User: What is the target, and where does the binder sit?

Advisor: It is a bacterial RelE/ParE family toxin from a type II toxin-antitoxin system. The modelled site is a helical face with neighbouring loops and a short stretch of strand.

User: Here are the sequences, each numbered sequentially rather than by an antibody scheme.

Target: MQWRVAETRKVEKQLRRLPKNIQLIYRGLCDDIEQGGPTPFGWDSRPLKGYEDHYRITLAKKYRVIIHVVSPSIIVVKVAHRKDVYR

Starting nanobody: EVQLAESGGGLVEPGGSLRLSCAASGRLFRYYLMGWGRQAPGKQRELVATILSPSIINYVDSVKGRFTISRDNAKNTVYLQMNSLKPEDTAVYYCNAVDLLNPGAGNESWGQGTQVTVSS

How do they meet?

Advisor: The binder's CDR1 lies near the target's Trp43 and Ala60, CDR2 runs along the helix from Leu24 to Asp31, and CDR3 reaches Asn21. All structures and outcomes here are computed predictions, plausible but untested by experiment.

User: Following Ser53→Asn and Leu101→Ile, how does the binder compare with the incumbent, our best design so far?

Advisor: It is predicted to bind far worse. In CDR2, Ser53 hydrogen-bonds to the target's Asp31, while Leu101 in CDR3 rests on the target's Ala60 and Lys61. The mutant has no reliable pose, and neither mutation can be singled out.

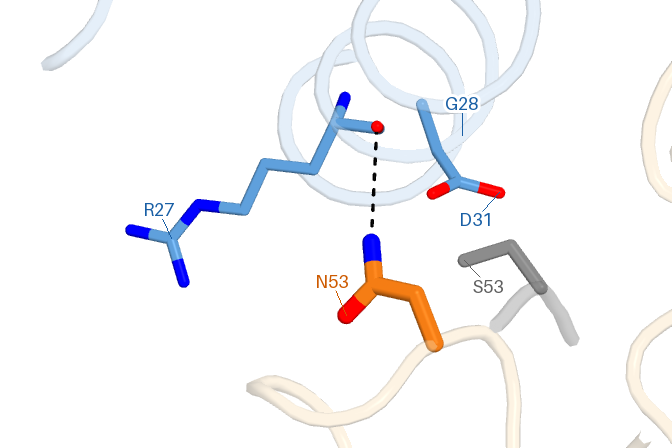
Ser53→Asn near the target's Arg27, Gly28 and Asp31, with the old side chain gray, the new one orange and target residues blue. These views use one predicted model apiece and draw its polar contacts as dashes; the text follows the consensus of the predictions, so the two can differ.

User: Will Tyr31→His, Ser53→Tyr and Leu101→Ile let it engage the target more strongly?

Advisor: No, far less strongly, by prediction. Tyr31 in CDR1 lies against the target's Ile25, Trp43 and Ala60, and hydrogen-bonds to Ala60's backbone. Histidine may fall short there, or tyrosine at 53 may crowd the helix, but no dependable pose emerges to check.

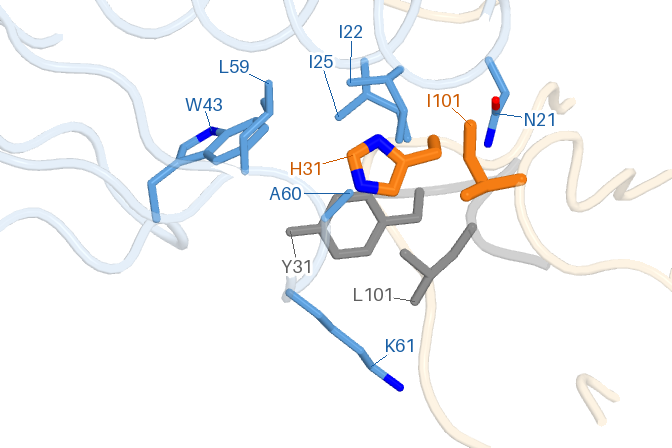
Tyr31→His and Leu101→Ile, overlaid on the earlier pose, near the target's Ile25, Trp43 and Ala60.

User: Should Leu28→Gly with Val98→Leu be avoided?

Advisor: Yes, predicted binding drops. Leu28 in CDR1 only grazes the target's Lys61, and Val98 in CDR3 has no lasting target contact. The mutant's placement is uncertain, and contacts don't explain the loss.

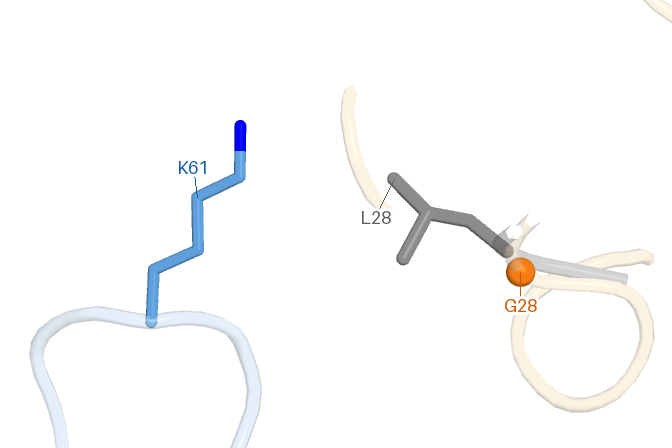
Leu28→Gly beside the target's Lys61.

User: Would Arg30→Glu disrupt binding?

Advisor: Yes, severely, in the model. Arg30 in CDR1 rests on the target's Gly42 and Trp43 and hydrogen-bonds to Gly42's backbone. No convincing pose remains, perhaps because glutamate cannot donate that bond and brings negative charge toward an acidic helix.

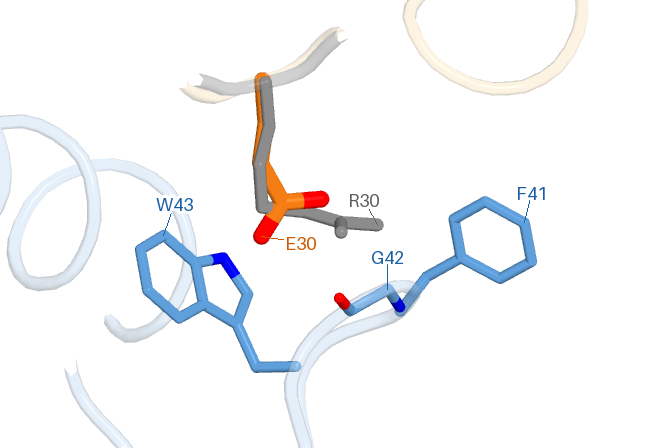
Arg30→Glu, overlaid on the earlier pose, by the target's Phe41, Gly42 and Trp43.

User: Can I order Leu52→Val without worrying about losing binding?

Advisor: No, binding is expected to drop. Leu52 in CDR2 makes a hydrophobic contact with the target's Leu24. The shorter valine may not reach it, though the mutant's pose is too uncertain to tell.

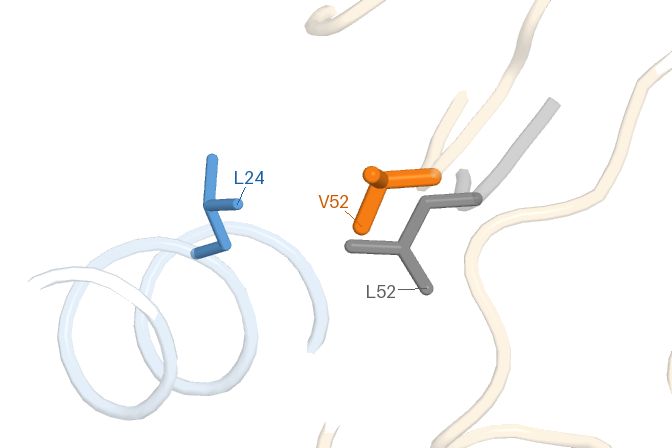
Leu52→Val next to the target's Leu24.

User: How does Ser55→Asn compare with the incumbent?

Advisor: Its predicted binding is far worse. Ser55 in CDR2 hydrogen-bonds to the target's Asp31 through both backbone and side chain. The mutant finds no trustworthy pose, suggesting that a longer amide cannot replace the small hydroxyl in this paired grip.

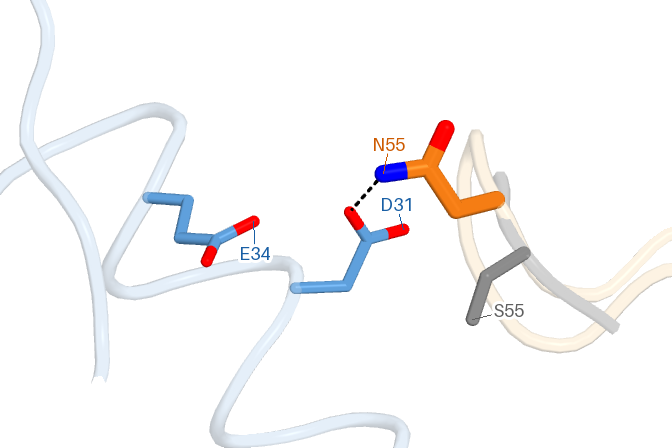
Ser55→Asn near the target's Asp31 and Glu34.

User: Will Pro54→Arg with Ser55→Thr give stronger engagement?

Advisor: Yes, the model favors it, and this mutant becomes the incumbent. In CDR2, Pro54 simply touched the target's Asp31, whereas Arg54 reaches the target's Gln35 and hydrogen-bonds to it. Thr55 keeps both bonds to Asp31 and adds packing against it. Either mutation, or both, could supply the gain.

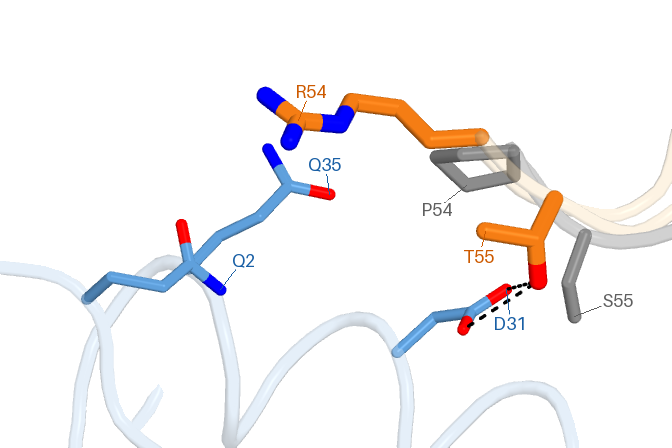
Pro54→Arg and Ser55→Thr with the target's Asp31 and Gln35.

User: Should I avoid combining Leu52→Met, Ile56→Leu and Leu100→Val?

Advisor: Yes, computed binding falls. Met52 adds the target's Ile25 to its Leu24 contact, while Leu56 in CDR2 keeps the target's Arg27 but loses Leu24. Val100 in CDR3 preserves leucine's contacts with the target's Asn21, Leu24 and Ile25. The binder's Arg54 gains a salt bridge to Asp31, but its Tyr31 and Ser53 lose hydrogen bonds to Ala60 and Asp31 respectively, which may cost more.

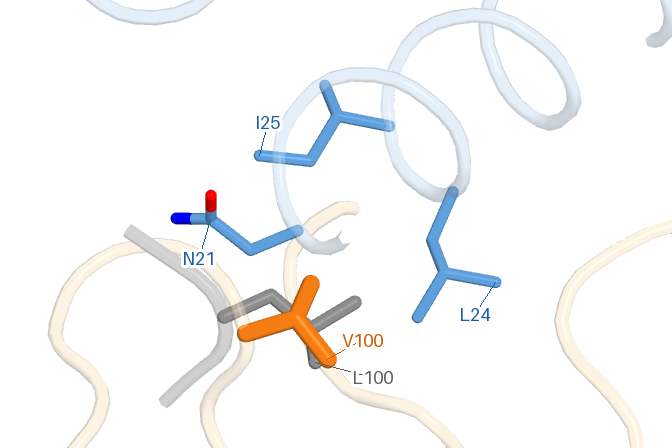
Leu100→Val among the target's Asn21, Leu24 and Ile25.

User: Would Leu52→Phe disrupt binding?

Advisor: No, it is predicted to enhance binding, and the incumbent now carries it. Leucine touched only the target's Leu24, but the ring also covers Ile25 and Gly28. Glycine has no side chain, so it probably leaves a hollow on the helix that a flat ring can fill. The gain comes despite the binder's Arg30 letting go of the target's Gly42.

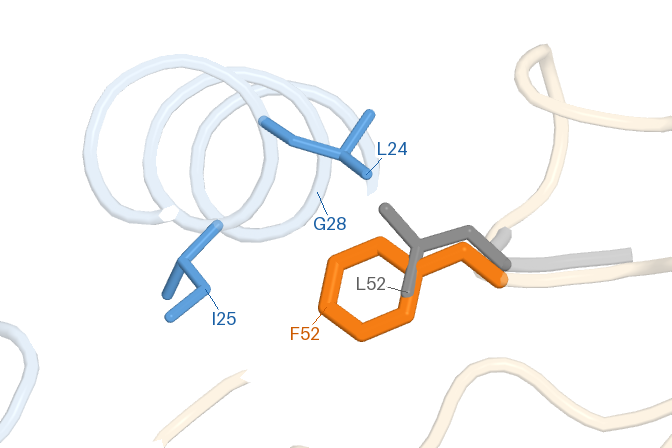
Leu52→Phe against the target's Leu24, Ile25 and Gly28.

User: Can I order Ile56→Phe without risking binding?

Advisor: No, the prediction is weaker binding. Both side chains lie against the target's Leu24 and Arg27, so the contacts leave this unexplained. The ring gains no new partner for its extra bulk.

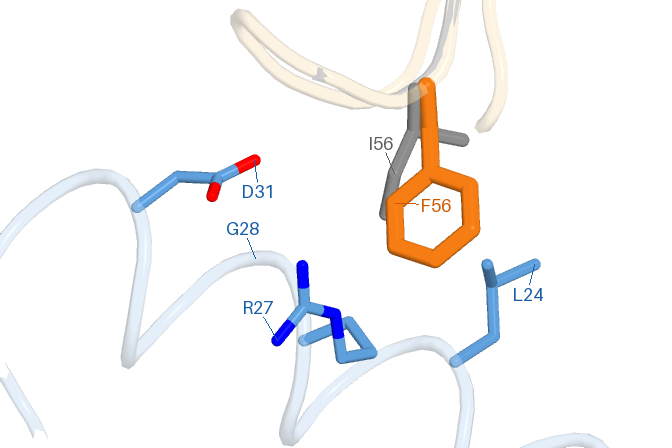
Ile56→Phe beside the target's Leu24 and Arg27.

User: Following Tyr32→Arg, Val98→Arg and Leu101→Ile, how does the binder compare?

Advisor: It is predicted to bind better and becomes the incumbent. Ile101 keeps leucine's contact with the target's Ala60 and adds a backbone hydrogen bond to Asn21. The binder's Ser53 and framework Asn73 also settle against the target's Gly28 and Phe41 respectively. Positions 32 (CDR1) and 98 make no persistent target contact before or after, so any contribution from the arginines is probably indirect. The credit cannot be divided.

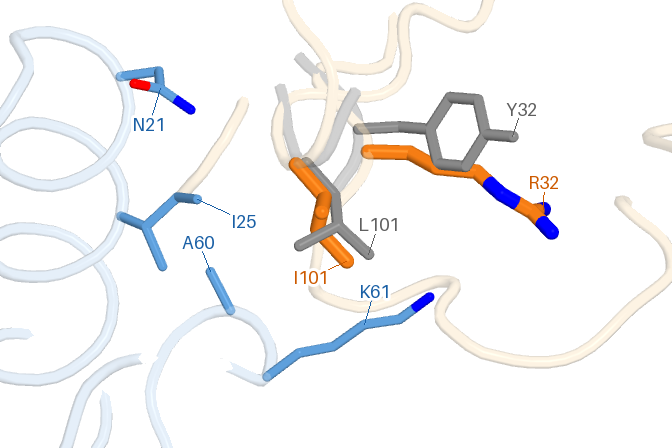
Leu101→Ile and Tyr32→Arg, with the target's Asn21, Ile25 and Ala60.

User: Will Arg54→Pro, Leu100→Phe and Ile101→Phe make it engage more strongly?

Advisor: No, modelled binding is far weaker. In the incumbent, Arg54 forms salt bridges with the target's Asp31 and Glu34, which proline cannot do. Leu100 and Ile101 both hydrogen-bond through their backbones to the target's Asn21, and two rings might dislodge that loop. With no credible pose, the cause stays open.

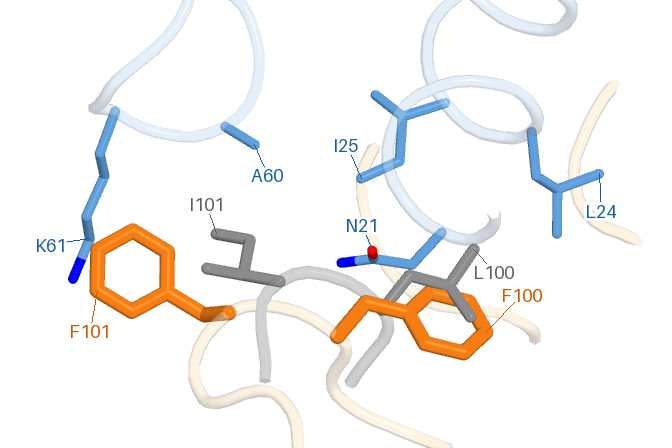
Leu100→Phe and Ile101→Phe, overlaid on the earlier pose, near the target's Asn21, Ile25 and Ala60.

User: Should Arg30→Ser be avoided?

Advisor: Yes, expected binding declines. Arg30 now forms a salt bridge with the target's Asp32. Serine keeps the Trp43 contact and hydrogen-bonds to the target's Gly42 backbone, while the binder's Asn73 leaves Phe41 to bond with Asp32. These neutral bonds apparently don't replace the charge pair. Together with the glutamate result, this suggests position 30 prefers a positive charge.

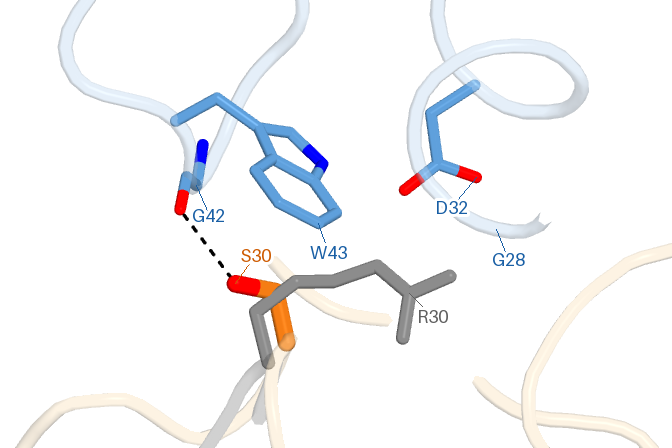
Arg30→Ser near the target's Asp32, Gly42 and Trp43.

User: Would Phe52→Leu with Arg54→Pro disrupt binding?

Advisor: Yes, heavily, according to the prediction. These reversions remove the ring over the target's Ile25 and Gly28 and the charge paired with its Asp31 and Glu34. No clear pose survives, perhaps because CDR2 loses two holds on the helix at once.

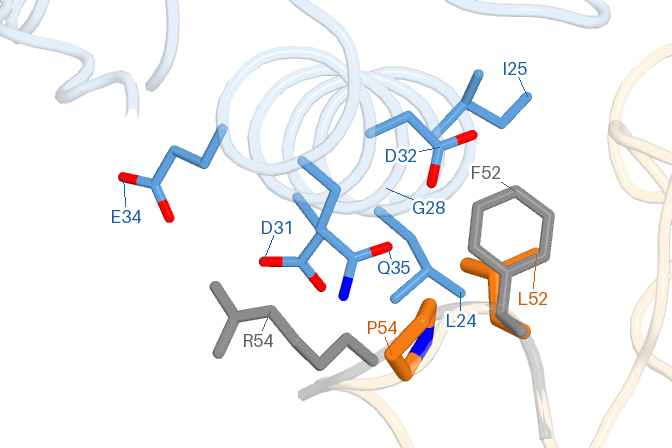
Phe52→Leu and Arg54→Pro, overlaid on the earlier pose, along the target's Ile25, Gly28, Asp31 and Glu34.

User: Can I order Thr55→Tyr and count on keeping binding?

Advisor: No, predicted binding drops sharply. Tyrosine still touches the target's Asp31 but loses both hydrogen bonds, and the binder's Arg54 loses its salt bridge to that residue too. A hydroxyl evidently needs to sit close to the backbone here, as in serine or threonine.

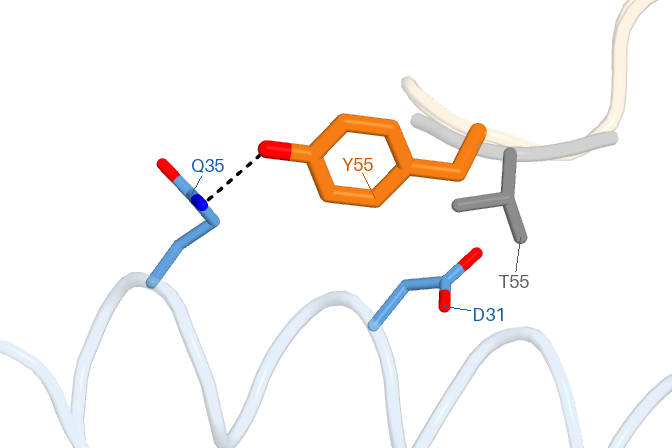
Thr55→Tyr by the target's Asp31 and Gln35.

User: How does Phe52→Leu with Ile101→Leu compare with the incumbent?

Advisor: It binds far worse in the model. Leu52 retreats from the target's Ile25 and Gly28 to Leu24. Leu101 touches the target's Ala60 and Lys61 but lacks the backbone bond to Asn21. Both carry over contacts seen in the starting design, and their separate costs are unknown.

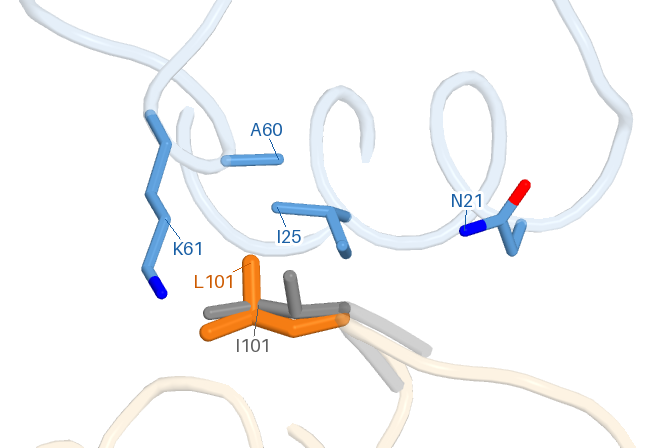
Ile101→Leu with the target's Asn21, Ala60 and Lys61.

User: Will Tyr31→Phe with Ile56→Leu strengthen engagement?

Advisor: No, it is predicted to be much weaker. Phe31 still meets the target's Ile25 and Trp43, but without the hydroxyl it loses tyrosine's hydrogen bonds to the Thr58 and Ala60 backbone. Leu56 again loses the target's Leu24, and the binder's Ile101 loses its bond to Asn21. The missing hydroxyl is a plausible cause, though it is not isolated.

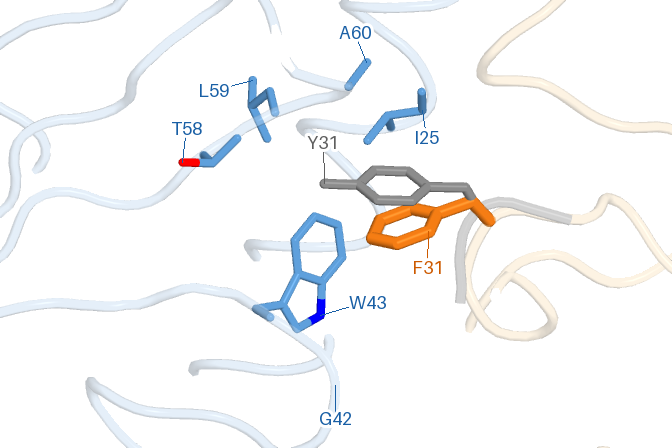
Tyr31→Phe among the target's Ile25, Trp43, Thr58 and Ala60.

User: Should Phe52→Met be avoided?

Advisor: Yes, computed binding falls steeply. Methionine touches the target's Leu24 and Ile25 but leaves Gly28, and the binder's Arg54 loses its salt bridge to Asp31. A rigid ring may hold the rest of CDR2 in place better than a flexible chain does.

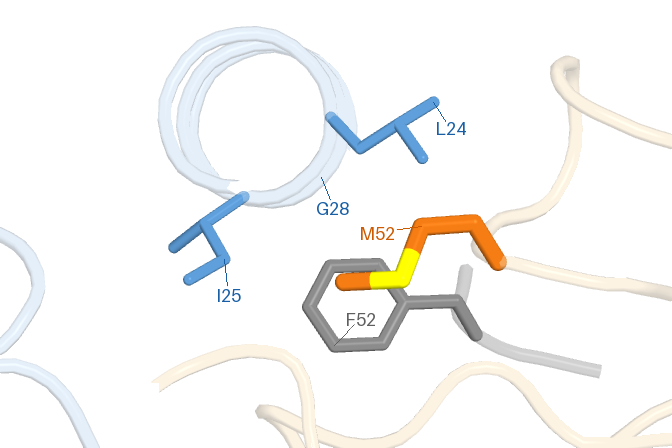
Phe52→Met beside the target's Leu24, Ile25 and Gly28.

User: Which design is best overall?

Advisor: It is the incumbent carrying Tyr32→Arg, Leu52→Phe, Pro54→Arg, Ser55→Thr, Val98→Arg and Leu101→Ile. It is predicted to bind far better than the start, with a confidently modelled interface.

Final sequence: EVQLAESGGGLVEPGGSLRLSCAASGRLFRYRLMGWGRQAPGKQRELVATIFSRTIINYVDSVKGRFTISRDNAKNTVYLQMNSLKPEDTAVYYCNARDLINPGAGNESWGQGTQVTVSS

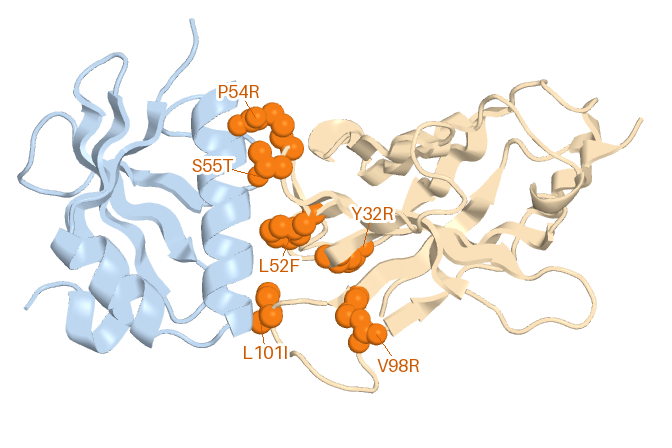
The final complex, with the target pale blue, the binder pale orange and side chains that differ from the start as orange spheres.

User: What does this target want from a binder?

Advisor: The predictions favor a CDR2 fitted closely to the helix. That means phenylalanine at 52 over the target's Ile25 and Gly28, small hydroxyl residues at 53 and 55 bonded to Asp31, arginine at 54 pairing with Asp31 and Glu34, and isoleucine at 56 against Leu24 and Arg27.

In CDR1, they favor arginine at 30 for the target's Asp32, and tyrosine at 31 to combine hydrophobic packing with bonds to the target's backbone. In CDR3, the aliphatic Leu100 and Ile101 cover nonpolar surface while their backbones hold the target's Asn21, although the evidence for positions 31, 53, 100 and 101 comes only from combined mutations.

They argue against acidic or small neutral residues at 30, aliphatic or flexible replacements for the ring at 52, asparagine or tyrosine at 55, and phenylalanine at 56.